Researcher: The target is OGG1 from Arabidopsis thaliana, a DNA repair enzyme that removes oxidized guanine.

Its sequence: MKRPRPTSQPSISSTVKPPLSPPVTPILKQKLHRTGTPKWFPLKLTHTELTLPLTFPTGQTFRWKKTGAIQYSGTIGPHLVSLRQRPGDDAVSYCVHCSTSPKSAELALLDFLNAEISLAELWSDFSKKDPRFGELARHLRGARVLRQDPLECLIQFLCSSNNNIARITKMVDFVSSLGLHLGDIDGFEFHQFPSLDRLSRVSEEEFRKAGFGYRAKYITGTVNALQAKPGGGNEWLLSLRKVELQEAVAALCTLPGVGPKVAACIALFSLDQHSAIPVDTHVWQIATNYLLPDLAGAKLTPKLHGRVAEAFVSKYGEYAGWAQTLLFIAELPAQKTLLQSFSQPINKLDESAEVNETSCDTLKP

The starting nanobody: QVQLVESGGGLVQPGGSLRLSCAASGFTFSSYEMTWVRQAPGKGPEWIAVITTAGFKMEDDSTEGRFTISRDNAKNTLYLQMTSLKPEDTALYYCARQGSTEFGQFEAQDVRGPGTQVTVSS

Here is the predicted structure of the unmutated complex.
């Protein structure tokens, strides 16, 4: 049996209530408000600053679902929200299905979207440094980097090792189900992500039986390591937002199952480390095609990981991770086919260039 | 040399059943997680199921419980039992080995077979 769950605060409700003033509300009684007929509000982000299909189903999060033709839904802390983009509307719209308050949900959503960072300004800067980026950006506007909770991001990317997006999503759905159920939308269940304490109550065997394989040991080991951190594991993770990238990556790599790619994902998507570059085979292909042509044909090795990241930072600067994210999205099958239709002159498709579409191996000859 | 070879596909009527096999050679089969993936014409690859080294399974919801992955480590063979087949299941089905990992550095699948065609005609 894992460590017993800390009990809710001692009930101050031992004070008598009849017909009396209510007792002090315990921490577990913080109210969630659910709505059955949600109202939609404009979000202060235009389509050029946020495009939902270029942001959510792209492998930076596995907890957001397409819940309609133009709608995506997910949770941010205790808040369950939906976003939609109507054709012809300037602004993206949102609604709140569950929250501690509508204002708290709006603020959490803007924070999660990195809304204070202007994509237009970044794209302008990248395009000056690389005209090819400018060409892609004209067709792929609104591909944002999210600002996720560090624990939530960490556990999601522990599931990603040697894995495909569909399986990762099923695993992350299992982990999410350990948290508080917030509502159902379009046949999907939505949960607040479980606390570190709740995660500590799931055994390695339980994760293995759920189909996690060897990742079960990494999740339980990481949860245990975080619980042992002075001041608490969540605070330790948050503190990495305030250190330099190399220190953040080194600290993350002390956790079971966290190597350089996973650490860079966590750093980029949750720790405000905008220059972090998650290097995988797709990013390697991009790098050897455009940044490090002297390495074309070479095999990606752990020693070359740092050189790739360095090349991106040298080219694009402090926000190189945002530039890399767009370049990665441009290589996804849906976007790659679309982009080839815009190329001038478009009629030459390089069939060999599609070898890196999925996990390790694709059938492209 | 590492090889995966699928068999058992073919033409089947809606509502029918097929059992796909994947013969593995050139590596220690029991030490790897194994998956089934399908690809319909004009669509991207679609993950179907995984089976762990200990025999536990995870299956994509799109299969609606109609497909069962299994393995026989003594015979180095992976299986996919398909039932209640629908025209939408028409695709090239292939098995894949999950790669050995350095933590978080490379994508998972490092070996796949050429696939076996399943055609469910209405």
């Amino acid at each position: 049996m894992k460590r017993p769950r800390p009990t809710s605060q001692p009930s101050i409700s031992s004070t008598v209530k009849p017909p009396l003033s209510p007792p002090v509300t315990p921490i577990l009684k913080q109210k969630l408000h659910r709505t059955g007929t949600p109202k939609w509000f404009p979000l202060k982000l235009t389509h050029t600053e946020l495009t939902l299909p270029l942001t959510f189903p792209t492998g930076q999060t596995f907890r957001w679902k397409k819940t309609g033709a133009i709608q995506y839904s997910g949770t941010i802390g205790p808040h369950l929200v939906s976003l939609r983009q109507r054709p012809g509307d300037d602004a993206v719209s949102y609604c709140v299905h569950c929250s501690t308050s509508p204002k708290s949900a709006e603020l959490a959503l803007l924070d999660f979207l990195n809304a204070e960072i202007s994509l237009a300004e970044l794209w302008s800067d990248f395009s000056k440094k690389d005209p090819r980026f400018g060409e892609l950006a004209r067709h792929l506007r609104g591909a944002r980097v999210l600002r996720q909770d560090p624990l939530e991001c960490l556990i999601q990317f522990l599931c990603s090792s040697n894995n495909n997006i569909a399986r990762i999503t099923k695993m992350v759905d299992f982990v999410s189900s350990l948290g508080l159920h917030l509502g159902d939308i379009d046949g999907f269940e939505f949960h607040q992500f479980p606390s570190l304490d709740r995660l500590s109550r799931v055994s390695e065997e339980e994760f293995r039986k759920a189909g996690f394989g060897y990742r079960a040991k990494y999740i339980t080991g990481t949860v245990n390591a975080l619980q042992a951190k002075p001041g608490g594991g969540n605070e330790w993770l948050l503190s990495l937002r305030k250190v330099e990238l190399q220190e953040a990556v080194a600290a993350l790599c002390t956790l079971p199952g966290v190597g350089p790619k996973v650490a860079a994902c966590i750093a980029l998507f949750s720790l405000d480390q905008h220059s972090a570059i998650p290097v995988d085979t797709h990013v390697w292909q991009i790098a050897t095609n455009y940044l490090l042509p002297d390495l074309a044909g070479a095999k990606l090795t752990p020693k070359l990981h740092g050189r790739v990241a360095e090349a991106f930072v040298s080219k694009y600067g402090e926000y190189a991770g945002w530039a890399q994210t767009l370049l990665f999205i441009a290589e996804l099958p849906a976007q790659k086919t679309l982009l080839q239709s815009f190329s001038q002159p478009i009629n030459k498709l390089d069939e060999s260039a599609e070898v890196n579409e999925t996990s390790c191996d694709t059938l492209k000859p | 040399q590492v090889q995966l070879v699928e068999s058992g596909g073919g033409l089947v009527q809606p509502g029918g059943s097929l059992r796909l096999s994947c013969a593995a050679s050139g590596f220690t089969f029991s030490s790897y997680e194994m998956t089934w993936v399908r690809q319909a014409p004009g669509k991207g690859p679609e993950w179907i199921a995984v089976i762990t080294t200990a025999g536990f399974k995870m299956e994509d919801d799109s299969t609606e419980g109609r497909f069962t992955i299994s393995r026989d480590n003594a015979k180095n063979t992976l299986y996919l039992q398909m039932t209640s087949l629908k025209p939408e299941d028409t695709a090239l089905y292939y098995c894949a080995r999950q790669g050995s990992t350095e933590f978080g550095q490379f994508e998972a699948q490092d070996v796949r077979g050429p696939g076996t065609q399943v055609t469910v005609s209405s």

Where does the nanobody sit?

Modeller: Over OGG1's N162–N164 loop and nearby basic residues, including R167, K170 and R215. Numbering is sequential along each chain, with no antibody scheme. Structures and binding changes alike come from a model assessing predicted interfaces, not from measurement.

Researcher: With that nanobody as the template, what does E107→Y in CDR3 do?

Modeller: It scores far below the template. E107 only grazes OGG1's N162 and T281, yet with tyrosine the nanobody has no reliable placement. Such light contacts don't explain the drop.

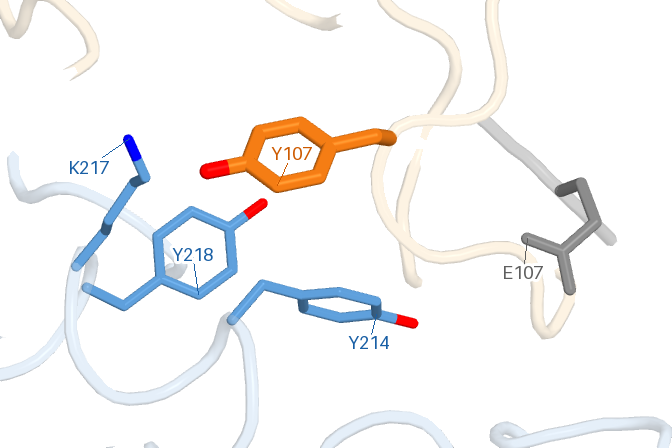
E107→Y near target Y214, K217 and Y218, with the old binder overlaid on the new pose: old side chain gray, new orange, target residues blue. In every panel, a dashed line is a polar contact in that particular model; only those that persist from model to model count as bonds in the text.

Researcher: And S100→M with G104→W, both in CDR3?

Modeller: Binding is less likely, by the model. Position 100 still just brushes target N162. Where glycine had no steady partner, tryptophan lies against OGG1's P302 and C360–L363 and adds backbone hydrogen bonds. But the pose shifts: binder W47 loses target K170, and binder D61 approaches target D173. That repulsion may help outweigh the gains.

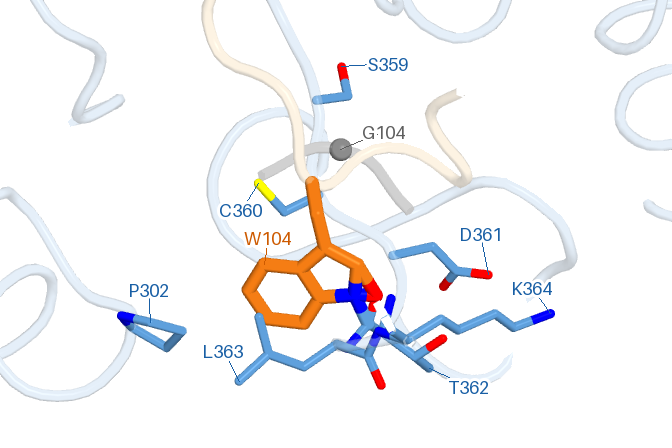
G104→W, overlaid, with target P302 and S359–K364.

Researcher: What about K57→T in CDR2 with S100→Q?

Modeller: This pair scores above the template and replaces it. Before and after, position 57 skims target A210 and G211, and position 100 skims N162. The pose shifts, and binder T101 gains a backbone hydrogen bond to target N162. Removing a lysine near a basic surface might also help, but neither mutation is isolated.

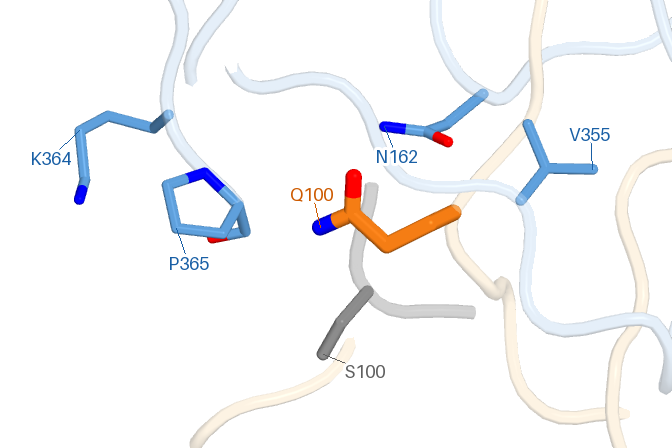
S100→Q, overlaid, with target N162, V355, K364 and P365.

Researcher: How does G99→F in CDR3 fare?

Modeller: The model makes it far less likely to bind. G99 lightly touches target N162, whereas the variant finds no dependable pose. The loop may need glycine's small size or backbone freedom.

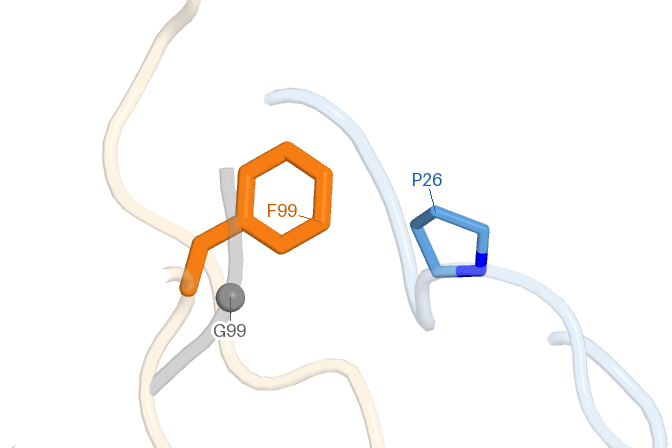
G99→F, overlaid, with target P26.

Researcher: Suppose F56→T in CDR2 comes with E102→M and F106→H in CDR3?

Modeller: That trial scores far below the template. F56 rests against target R208 and K209, F106 meets target F328, and E102 has no stable partner. The variant cannot be placed with confidence. Losing both phenyl rings may cost nonpolar contact, though the three effects can't be separated.

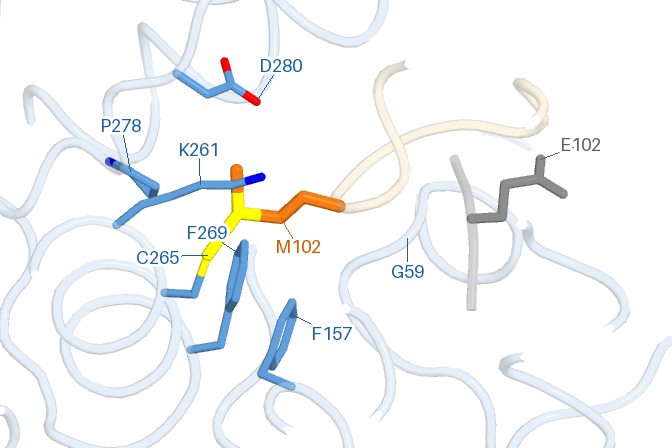
E102→M, overlaid, with target F157, K261, C265 and D280.

Researcher: And F56→N, with A108→P and Q109→F in CDR3?

Modeller: More likely to bind, by the model, so all three enter the template. N56 keeps the contacts with target R208 and K209 and adds a hydrogen bond to R208's backbone. In a shifted pose, P108 spans target N162–N164, where alanine reached only N162. F109 meets N164, where glutamine had no lasting contact. Proline may also stiffen CDR3, but the credit belongs to the set.

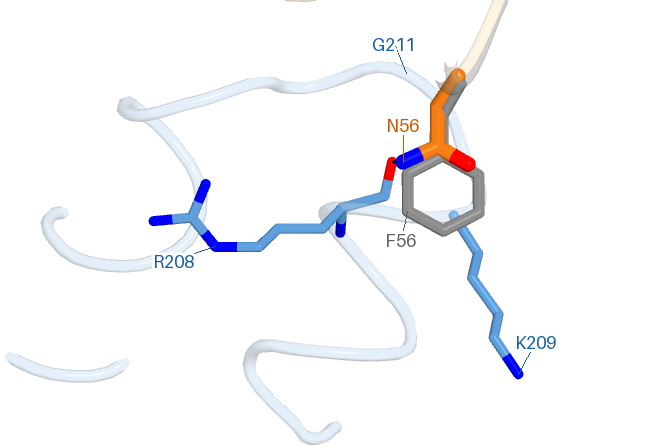
F56→N with target R208, K209 and G211.

Researcher: What do two acids in CDR2 do, V50→D and N56→E?

Modeller: Together they score below the template. D50 keeps valine's contact with target R167 and adds a salt bridge. E56, however, retains only target K209, giving up R208. Binder T52 also loses target G211, and binder Q98 and T101 lose hydrogen bonds to N162. Complementary charge apparently doesn't repay the disrupted fit.

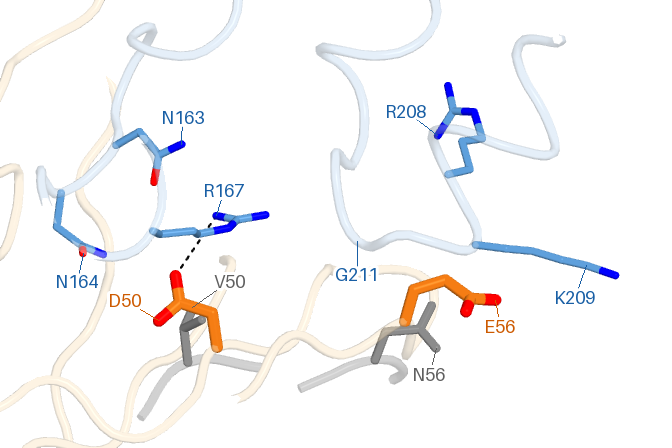
N56→E and V50→D with target R167, R208 and K209.

Researcher: What about E33→F in CDR1 with F109→T?

Modeller: Predicted binding becomes far less likely. In the template, E33 forms salt bridges with target R167 and R215, and F109 leans on N164. The variant has no trustworthy pose. Phenylalanine cannot balance those arginines' charge, a plausible cause, though the smaller residue at 109 may contribute.

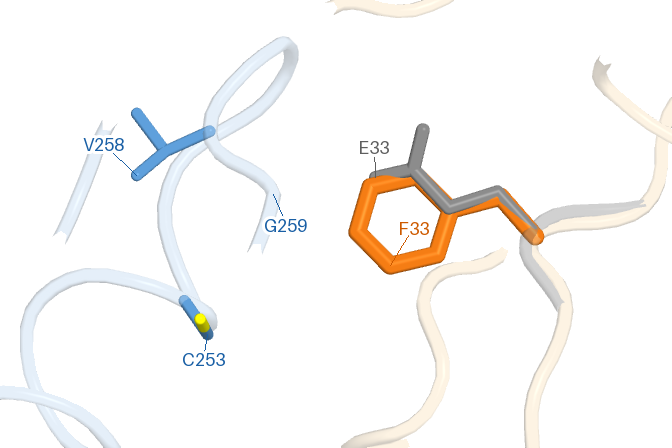
E33→F, overlaid, with target C253, V258 and G259.

Researcher: And E33→Q with P108→A?

Modeller: This also scores far below the template, with its placement uncertain. Glutamine keeps glutamate's shape but lacks the charge for the arginine bridges, while alanine removes the ring lying along target N162–N164. Both trials at 33 suggest that its charge matters, though neither changes it alone.

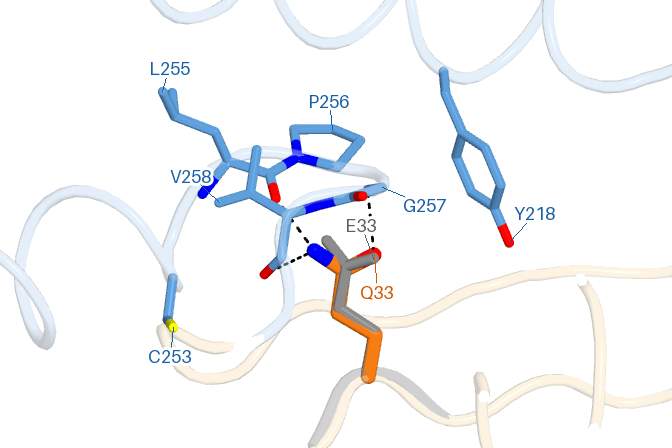
E33→Q, overlaid, with target Y218, C253 and L255–V258.

Researcher: How about N56→F and M58→R in CDR2, plus P108→A?

Modeller: By the model, that design is far less likely to bind. No convincing pose emerges. Two mutations restore residues from a lower-scoring template. The third replaces M58, nestled against target K170, M171 and G211, with a positive charge that K170 could repel.

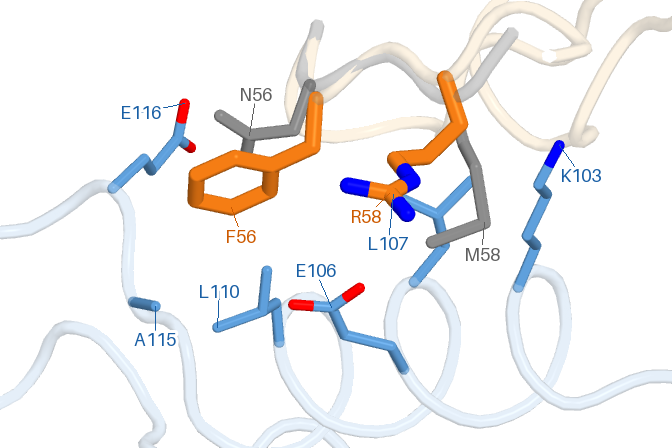
M58→R and N56→F, overlaid, with target K103, E106, L107 and L110.

Researcher: What happens with V50→T and, in CDR3, T101→S?

Modeller: The pair scores slightly above the template and is carried forward. Threonine, similar in size to valine, still sits against target R167. S101 keeps the backbone hydrogen bond to target N162 but drops T101's other bond to it. These contacts don't explain the small gain.

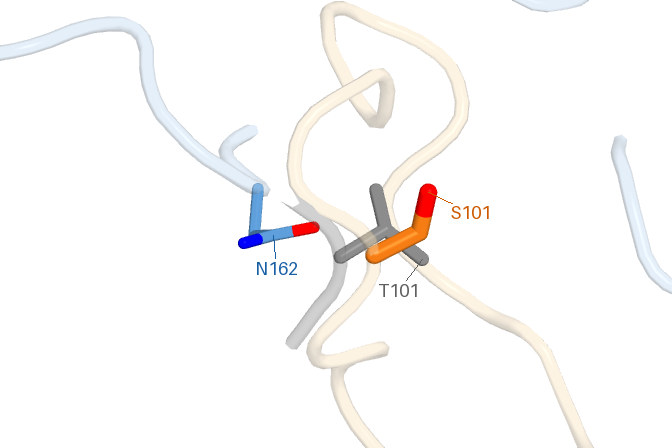
T101→S with target N162.

Researcher: And T52→Q in CDR2 with F106→Y?

Modeller: They score far below the template. Q52 keeps threonine's contacts with target G211 and G213, adding hydrogen bonds to R167 and G211. Y106 bonds to target G59's backbone but loses phenylalanine's I165 contact and N163 backbone bond. Binder N56 also slips from target R208. The larger, more polar side chains may distort an already close fit.

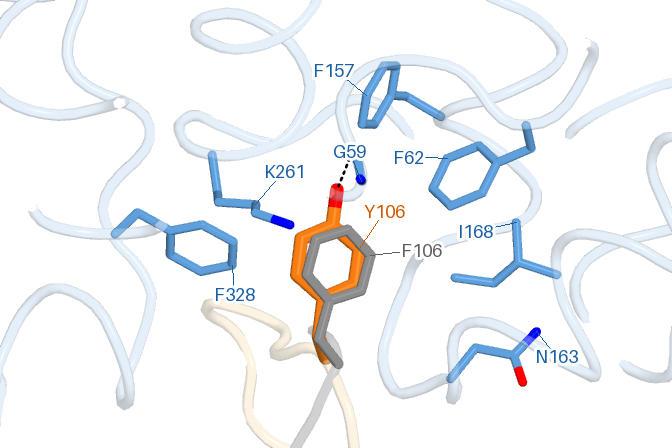
F106→Y with target G59, F62, I168 and F328.

Researcher: What of T50→Q, with E102→D and Q105→E in CDR3?

Modeller: Far less likely to bind, the model says. Q50 adds a hydrogen bond to its neighbour, target R167, and position 102 loses a faint touch on P302. Position 105 leaves target S160 and K261 to hydrogen-bond with N162, N163 and T281, but its new charge lies near D280. The pose shifts, weakening the contacts of binder T52, N56 and F106. Repulsion and displacement could both contribute.

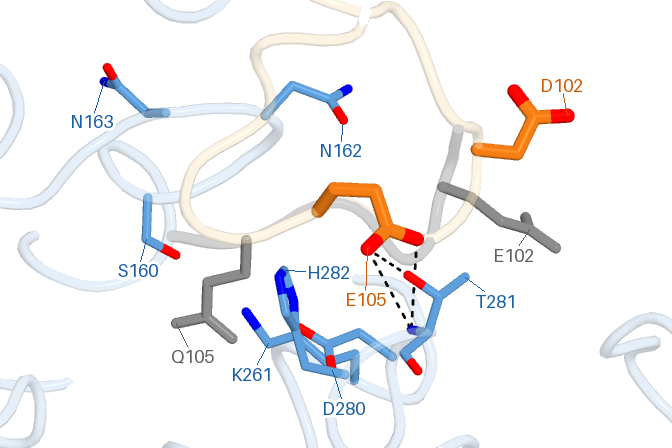
Q105→E and E102→D with target N162, N163, D280 and T281.

Researcher: And F103→Y with E107→K, both in CDR3?

Modeller: They score about level with the template, which stays. F103 lies along target L300–P302 and H305; tyrosine keeps L300 and gains a backbone hydrogen bond with T281. Position 107 stays against target D361, trading H282 for a hydrogen bond to N356. Gains and losses may cancel, and a negative charge at 107 seems dispensable here.

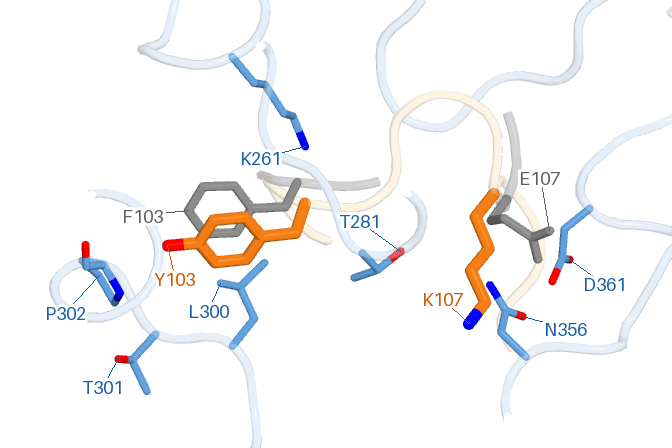
F103→Y and E107→K with target T281, L300, N356 and D361.

Researcher: Which design comes out best overall?

Modeller: The one carrying V50→T, F56→N, K57→T, S100→Q, T101→S, A108→P and Q109→F. It scores far above the start, with a confidently predicted interface.

Its sequence: QVQLVESGGGLVQPGGSLRLSCAASGFTFSSYEMTWVRQAPGKGPEWIATITTAGNTMEDDSTEGRFTISRDNAKNTLYLQMTSLKPEDTALYYCARQGQSEFGQFEPFDVRGPGTQVTVSS

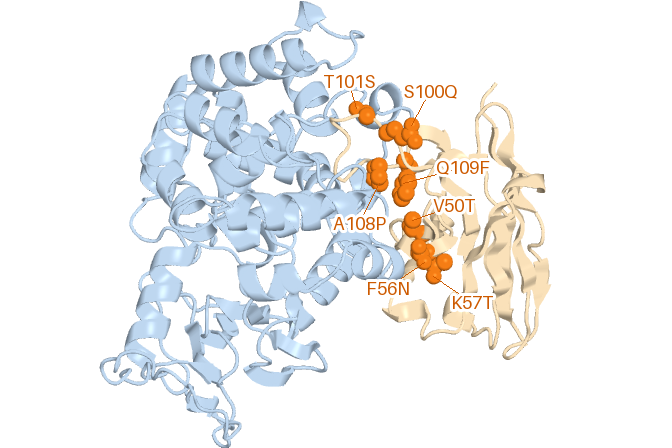
The whole final complex, with OGG1 pale blue, the nanobody pale orange and side chains that differ from the start as orange spheres.

Researcher: So what does this target want from a binder?

Modeller: The predictions favor acids at binder 33, facing target R167 and R215, and at 61, facing K170, with nonpolar W47 and M58 alongside. In CDR2 they favor compact residues at 50 and 52, and asparagine at 56 to reach target R208's backbone.

In CDR3, they favor glycine at 99, backbone hydrogen bonds to OGG1's asparagine loop, and P108 and F109 covering that loop. Phenylalanine at 106 suits the nonpolar patch of target F62, I165, I168 and F328.

They disfavor bulk at 99 and, in the starting design, tyrosine at 107. Combined mutations also argue, less directly, against neutralizing 33, arginine at 58 and acids near target D280. Extra hydrogen bonds or salt bridges bring no predicted benefit when the surrounding fit is lost.